# A minibinder against carrot protein-disulfide reductase

A phenylalanine on a helix near the start of the target chain offered a broad, nonpolar ring, and several binder side chains gathered around it. The target was protein-disulfide reductase from Daucus carota subsp. sativus, possibly a single domain of it, and the binder was a helical protein of 65 residues. All structures and outcomes described here were computed, and none was measured in an experiment.

Target sequence: MQHNAISLFQAYGAAGYPFSKQKIERLISQDDRARYYPSLTALLASPQRDYLINNKGHKMKSKDSELVTELEDKTVILYLYESGCTKALTARLKDAYKVLVEEEKMKLEVVLVYIYDSWNTLGCTNEKSFMEEFGTMPWLALPFRDSNCKKLQRVYLYPSELGGPQPDPSLVVIGPYGQYFEPFGASDVLMKFGSRGYPFTRKRGLHLQVETIKKVSLGMLWDPEPVFIRGCGSEVIFLSSMHV

Starting binder: MSKMSEEERERKADKLYESGKIGEDTSLVEFLELFYDNGIPIPDEDLEEFLSELSPEERERVLRR

The two are predicted to dock like this:
């Protein structure tokens, strides 16, 4: 992988200093490990910060426990949020959060990761805009421009692998105690199925698609009409190819 | 700083690193001086973080360039 210091400033910020070849190779190796072996501590905490904020900007931490201890028994959804581009997804997630957390009391937490570009003034984001947008959301967030925000952008939004279509990384799902991990495609499950899609894994999405097709097939015995079924992410399964 | 094109920033940085003046042992003060001397901008938030790690004397040395 070939990068110059300027593109790496955007990716790593001051943490990339001095942007030597050896330093960059170490950072890339660390990001690759994080992508395949997620750790809530490595993704959400740092030596300078072991807390999240609520939608009023207040620190949220139990006095006697580490952040990871408070989250490890929950499904954690990292919401990689880009200002102005995800209003439909945000609305869908708010509806699902209300059902899952407030009504059904599921062990679920959503952590907003506010995406920004140090060089890009066209999609300009500042702390005021962050707090205004986040203030409408019921979940937690990393603080504005926290160093882990850049890390999460690097790990999930800027893949170092071959080109071509990538599944949508807007929602990254980490199950209780790391029991499952879905870095891509969860947003498609949420958009299609709402709260029924919990925990928003590919397996859950596929199950729900199959159940939908079973219902449609039975209904077509009485009043057949064409139905269009769409798959989840880049691993779309078309039931027409399964006609036997 | 947003006015310099990404391509121009990258070209200047590549030339600086190819010169061999920056390596694992380059101090933060030397790093900042080399970027300034070569007209390579640093994002404001990263510059603030770098300057916070410097002594007042080191900050003055960098900022006077």

Each mutant was built from, and compared with, the best design so far, called the reference.

## The third helix and the loop after the first

Phe50Arg replaced a ring in the binder's third helix that lay against target Phe9, Ala14 and Tyr17. Predicted binding was reduced. The mutant could not be placed reliably on the target, plausibly because a charged side chain suited this nonpolar patch poorly.

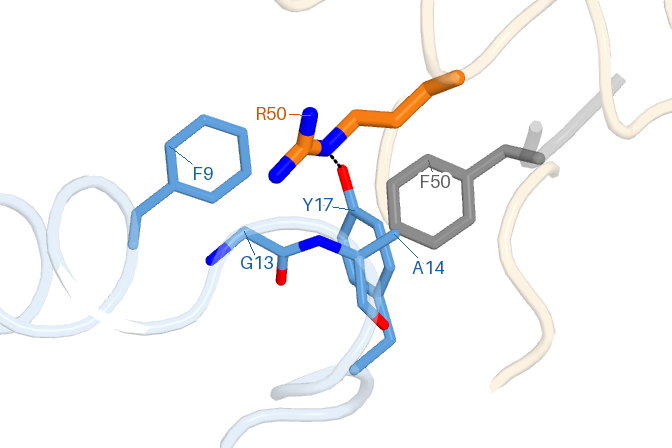
Phe50Arg, with the old side chain in gray, the new one in orange, and target Phe9, Gly13, Ala14 and Tyr17 in blue. In every panel, a dashed line is a polar contact in that particular model; the text counts only contacts that most of the models share.

Ile22Val+Glu45Ala shortened two binder side chains. Ile22, in a loop, grazed target Pro18, while Glu45, in the third helix, touched target Tyr116, hydrogen-bonded to Ser118 and formed salt bridges with Arg145 and Lys150. Computed binding went down, and no dependable complex emerged. Losing the carboxylate was a likely cause, although the two changes were not separated.

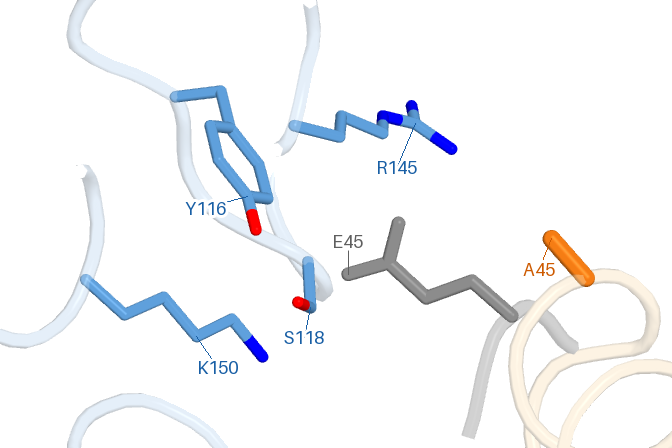
Glu45Ala, overlaid on the reference pose, with target Tyr116, Ser118, Arg145 and Lys150.

Thr26Ile+Phe50Tyr altered a loop residue whose backbone hydrogen-bonded to target Tyr17 and added a hydroxyl to the ring facing target Phe9, Ala14 and Tyr17. The pair was predicted to be damaging. With the binding mode uncertain, either a buried hydroxyl or a disturbed loop could have been responsible.

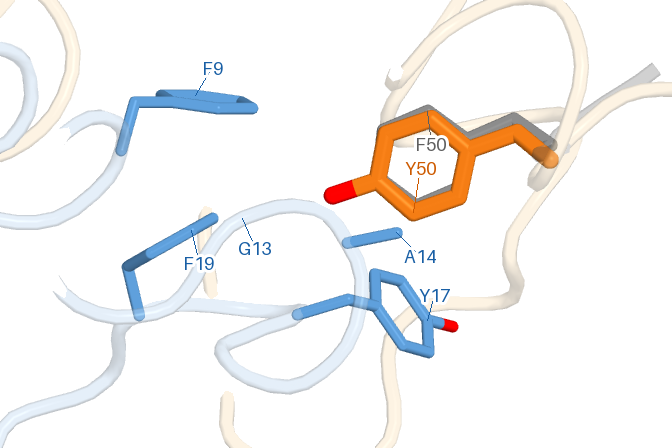
Phe50Tyr among target Phe9, Ala14, Tyr17 and Phe19.

Glu49Gln removed the charge from a third-helix residue resting on target Ala14. Predicted affinity increased greatly, and this mutant became the reference. Gln49 still touched Ala14, and binder Asp46 gained a salt bridge to target Arg145, while binder Tyr17, Glu24 and Glu45 lost contacts with target Ala5, Gln22 and Lys150, respectively. A neutral amide may have cost less to bury beside alanine, or eased the crowding of negative charge around binder Glu45 and Asp46.

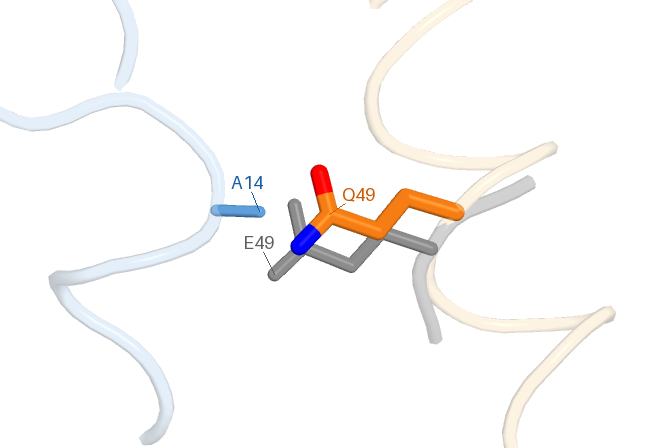
Glu49Gln beside target Ala14.

## In and around the second helix

Phe35Tyr added a hydroxyl to a second-helix ring that only brushed target Phe9. This mutant was a much poorer predicted binder and had no well-defined position on the target. So light an original contact did not explain the size of the loss.

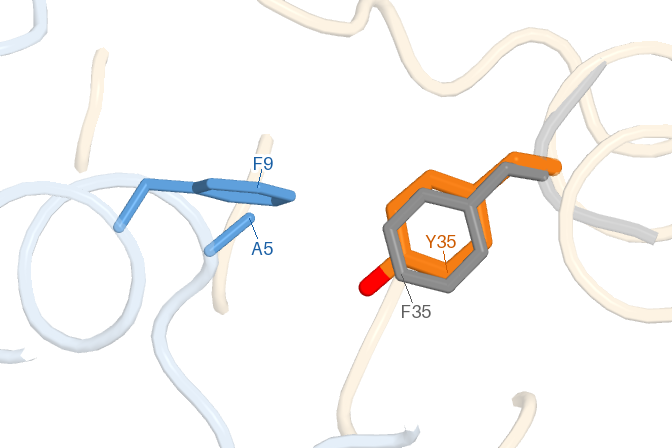
Phe35Tyr, superimposed on the reference pose, near target Ala5 and Phe9.

Ser27Glu changed the loop residue just before the second helix, whose backbone hydrogen-bonded to target Tyr17. Computed binding went down sharply. The resulting arrangement was unreliable, but a small serine may have suited this closely approaching backbone better than a long, charged glutamate.

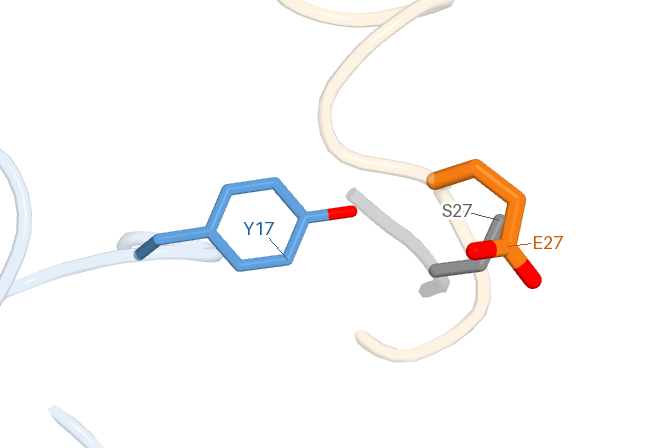
Ser27Glu next to target Tyr17.

Ser27Glu+Phe35Tyr combined those changes, at the backbone link to target Tyr17 and the light contact with target Phe9. Predicted binding was reduced, though less than with either alone. Tyr35 settled against Phe9, Glu27 only skimmed target Tyr17, and binder Asp46 lost its salt bridge to target Arg145. The missing polar links may have outweighed the closer packing.

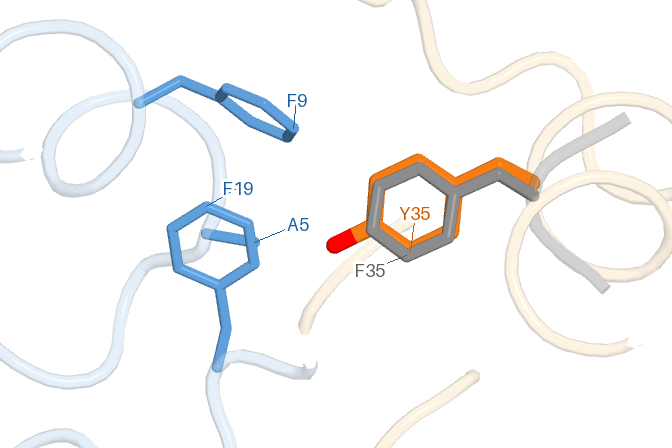
Phe35Tyr in the Ser27Glu+Phe35Tyr mutant, with target Ala5, Phe9 and Phe19.

Arg9Lys+Phe35Tyr paired the same ring change near target Phe9 with a shorter basic residue in the first helix, where Arg9 had leaned on target Ile6. Predicted binding was improved, and both changes joined Gln49 in the reference. Lys9 made only faint contact with Ile6, as did Tyr35 with target Phe9 and Phe19, which left the gain unexplained. Since Phe35Tyr alone had been damaging, Lys9 evidently helped in its presence, but the lysine was never tried by itself.

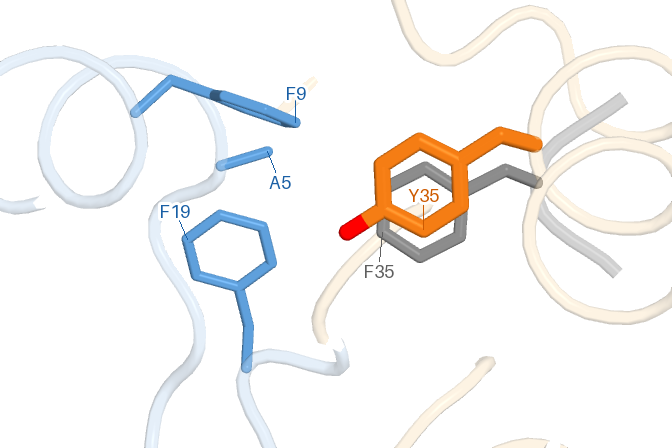
Phe35Tyr in the Arg9Lys+Phe35Tyr mutant, with target Ala5, Phe9 and Phe19.

## The first helix and the proline loop

Ala13Val+Tyr17Met altered the binder's first helix. Ala13 lightly touched target His3 and Ala5, while binder Tyr17 lay against target His3 and Phe19 and hydrogen-bonded to the backbone of Pro18. Predicted affinity decreased steeply, with no trustworthy placement. Methionine could supply neither the ring nor the hydroxyl, a likely cost, though the bulkier valine may also have interfered.

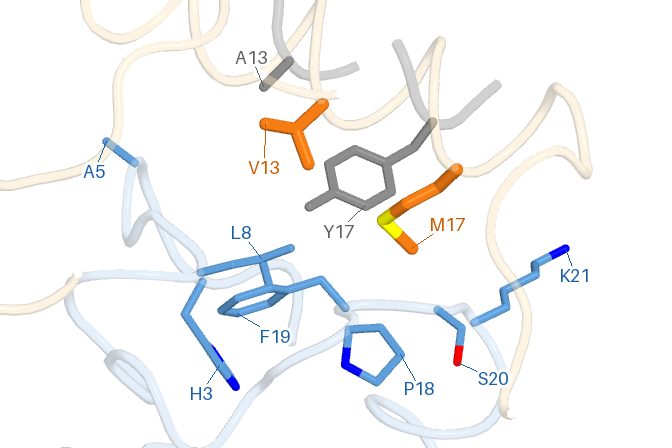
Ala13Val+Tyr17Met with target residues including His3, Ala5, Pro18 and Phe19.

Pro43His replaced a proline in the loop before the third helix, nestled against target Phe9, Ser118 and Trp119. The change was predicted to be highly damaging. His43 kept no consistent contact and binder Pro41 lost target Trp119, while binder Lys9, Glu10 and Ala13 came to rest on target Ile6. This suggested that the compact, rigid proline had seated the loop, and that new contacts elsewhere could not compensate.

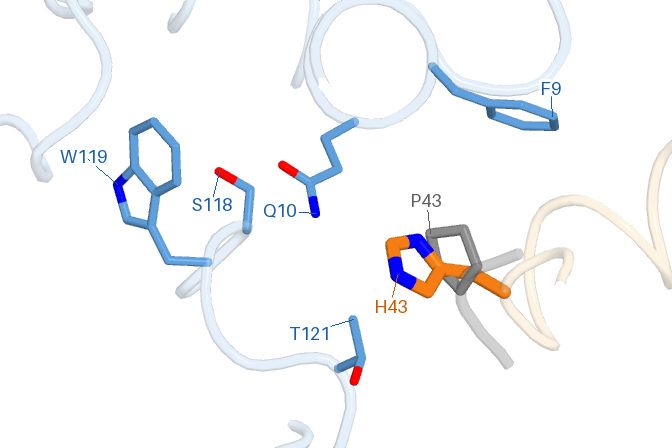
Pro43His with target Phe9, Gln10, Ser118, Trp119 and Thr121.

Asp14Arg+Pro43Tyr put another ring in that proline's place and reversed a charge in the first helix, where Asp14 touched target Gln2 and His3 and hydrogen-bonded to the His3 backbone. Computed binding went far down. No clear binding mode remained, consistent with a need for proline, although the arginine could have contributed.

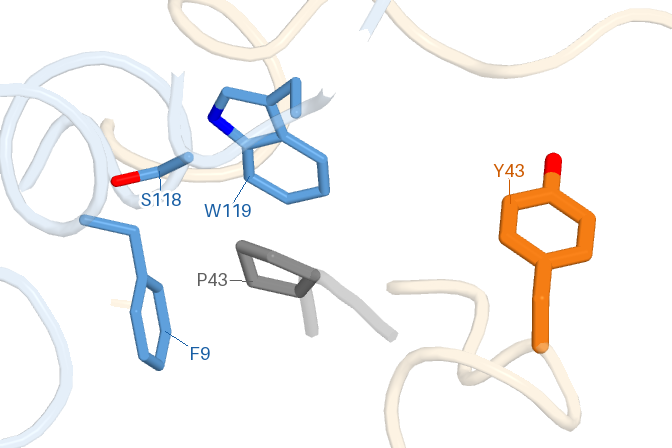
Pro43Tyr, laid over the reference pose, with target Phe9, Ser118 and Trp119.

Asp14Arg+Ile42Val repeated the reversal beside target Gln2 and His3 and trimmed a loop isoleucine that pressed on target Phe9. The result was a far poorer predicted binder, of uncertain orientation. Arginine's side chain cannot accept a hydrogen bond as aspartate's can, and valine has less reach than isoleucine, so either might have mattered.

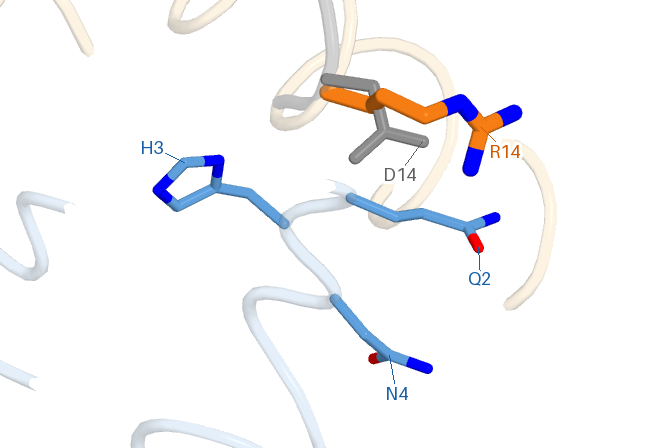
Asp14Arg, overlaid on the reference pose, beside target Gln2, His3 and Asn4.

Tyr17Leu+Gln49His exchanged the binder tyrosine that met target His3, Pro18 and Phe19, along with the glutamine that now just grazed target Ala14. Predicted binding was greatly reduced. Leu17 lay instead against target Asn4, Ala5 and Leu8, and His49 against Ala14. Binder Ala13 and Tyr35 gained contact with target Ala5, and binder Ile22 with target Pro18, but binder Asp14 lost its Gln2 contact and its hydrogen bond to His3. The added packing perhaps failed to repay the lost bonds to the target backbone.

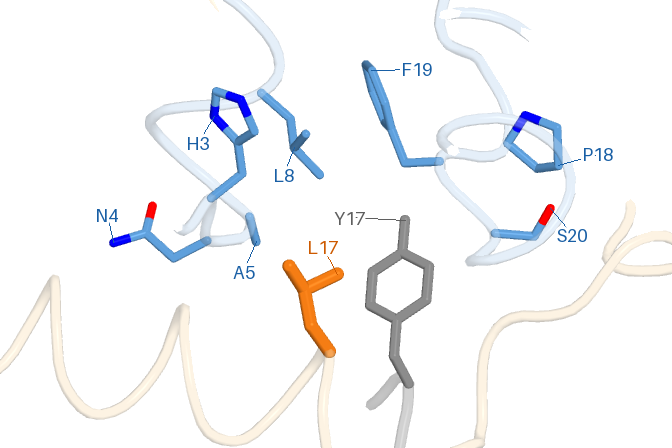
Tyr17Leu with target residues including His3, Asn4, Ala5, Leu8 and Phe19.

Glu10Gly+Tyr17Asp removed a first-helix side chain touching target Asn4 and put a short acid in place of the ring against target His3 and Phe19. Predicted affinity decreased markedly, and the complex was poorly defined. Glycine may have loosened the helix, and aspartate was probably too short and polar to stand in for tyrosine.

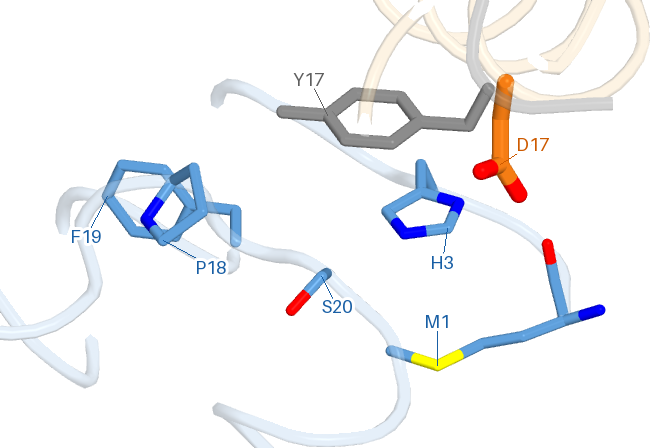
Tyr17Asp, superimposed on the reference pose, with target His3, Pro18, Phe19 and their neighbors.

## The target's aromatic patch

Phe31Ile+Pro41Met changed a second-helix ring lying on target Tyr17, Pro18 and Phe19, together with a loop proline against target Trp119. The combination was predicted to be severely damaging. No reliable contacts could be read, and the loss of either a broad ring or a stiff loop residue could have accounted for the result.

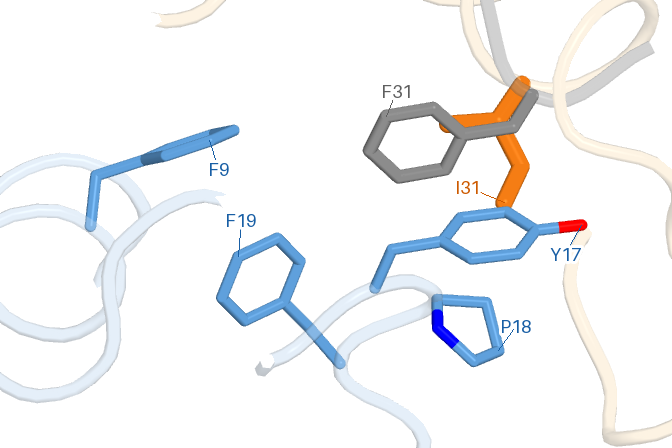
Phe31Ile, laid over the reference pose, with target Phe9, Tyr17, Pro18 and Phe19.

Phe50Ile put a branched aliphatic side chain at the third-helix position touching target Phe9, Ala14 and Tyr17. Computed binding went down substantially, and the mutant found no convincing fit. Taken with the arginine and tyrosine mutants, this suggested that the patch preferred a side chain both flat and wholly nonpolar.

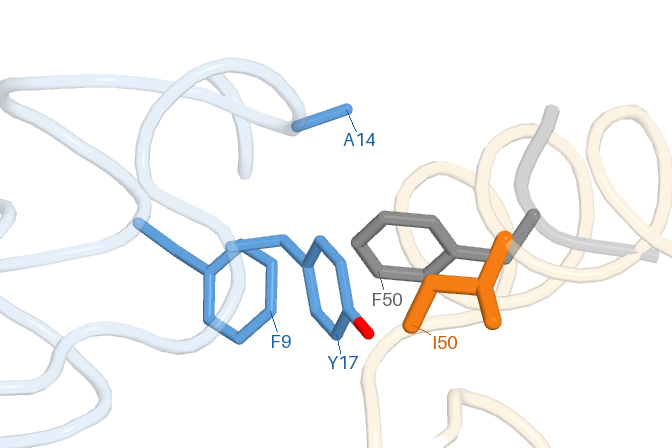
Phe50Ile, overlaid on the reference pose, with target Phe9, Ala14 and Tyr17.

## The whole interface

The best design carried Arg9Lys+Phe35Tyr+Glu49Gln. It was a far better predicted binder than the starting design, and its interface was modelled with confidence.

Final binder: MSKMSEEEKERKADKLYESGKIGEDTSLVEFLELYYDNGIPIPDEDLEQFLSELSPEERERVLRR

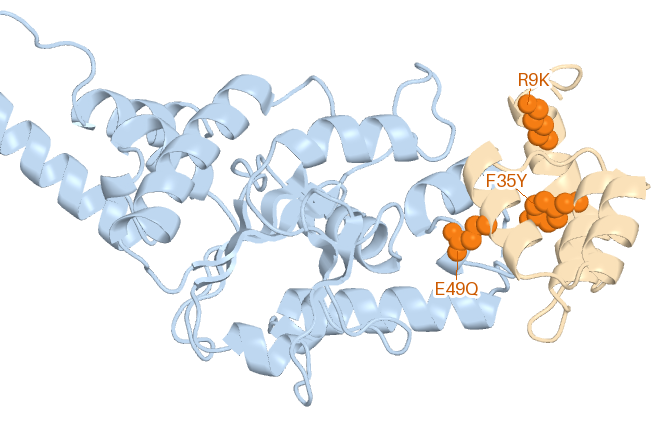
The final complex, with the target in pale blue, the binder in pale orange and the side chains that differ from the start as orange spheres.

The predictions favored a nonpolar core, with binder Phe31 and Phe50 covering the surface formed by target Phe9, Ala14, Tyr17, Pro18 and Phe19, and a compact loop of Pro41, Ile42 and Pro43 spanning target Phe9 and Trp119. The evidence was clearest for Phe50 and Pro43, which were changed singly.

Around that core, they favored keeping the polar anchors: binder Asp14 and Tyr17 bonded to the target backbone, a small serine at position 27 in the loop beside target Tyr17, and acidic Glu45 and Asp46 facing target Arg145. Apart from Ser27, this rested on paired changes or on contacts alone.

Predicted gains came at lightly engaged positions, from a neutral glutamine at 49 and from Lys9 together with Tyr35. The changes to avoid were charge or branching at 50, aromatic rings at 43, glutamate at 27, Tyr35 without Lys9, and combinations that gave up the binder's hydrogen bonds to the target backbone.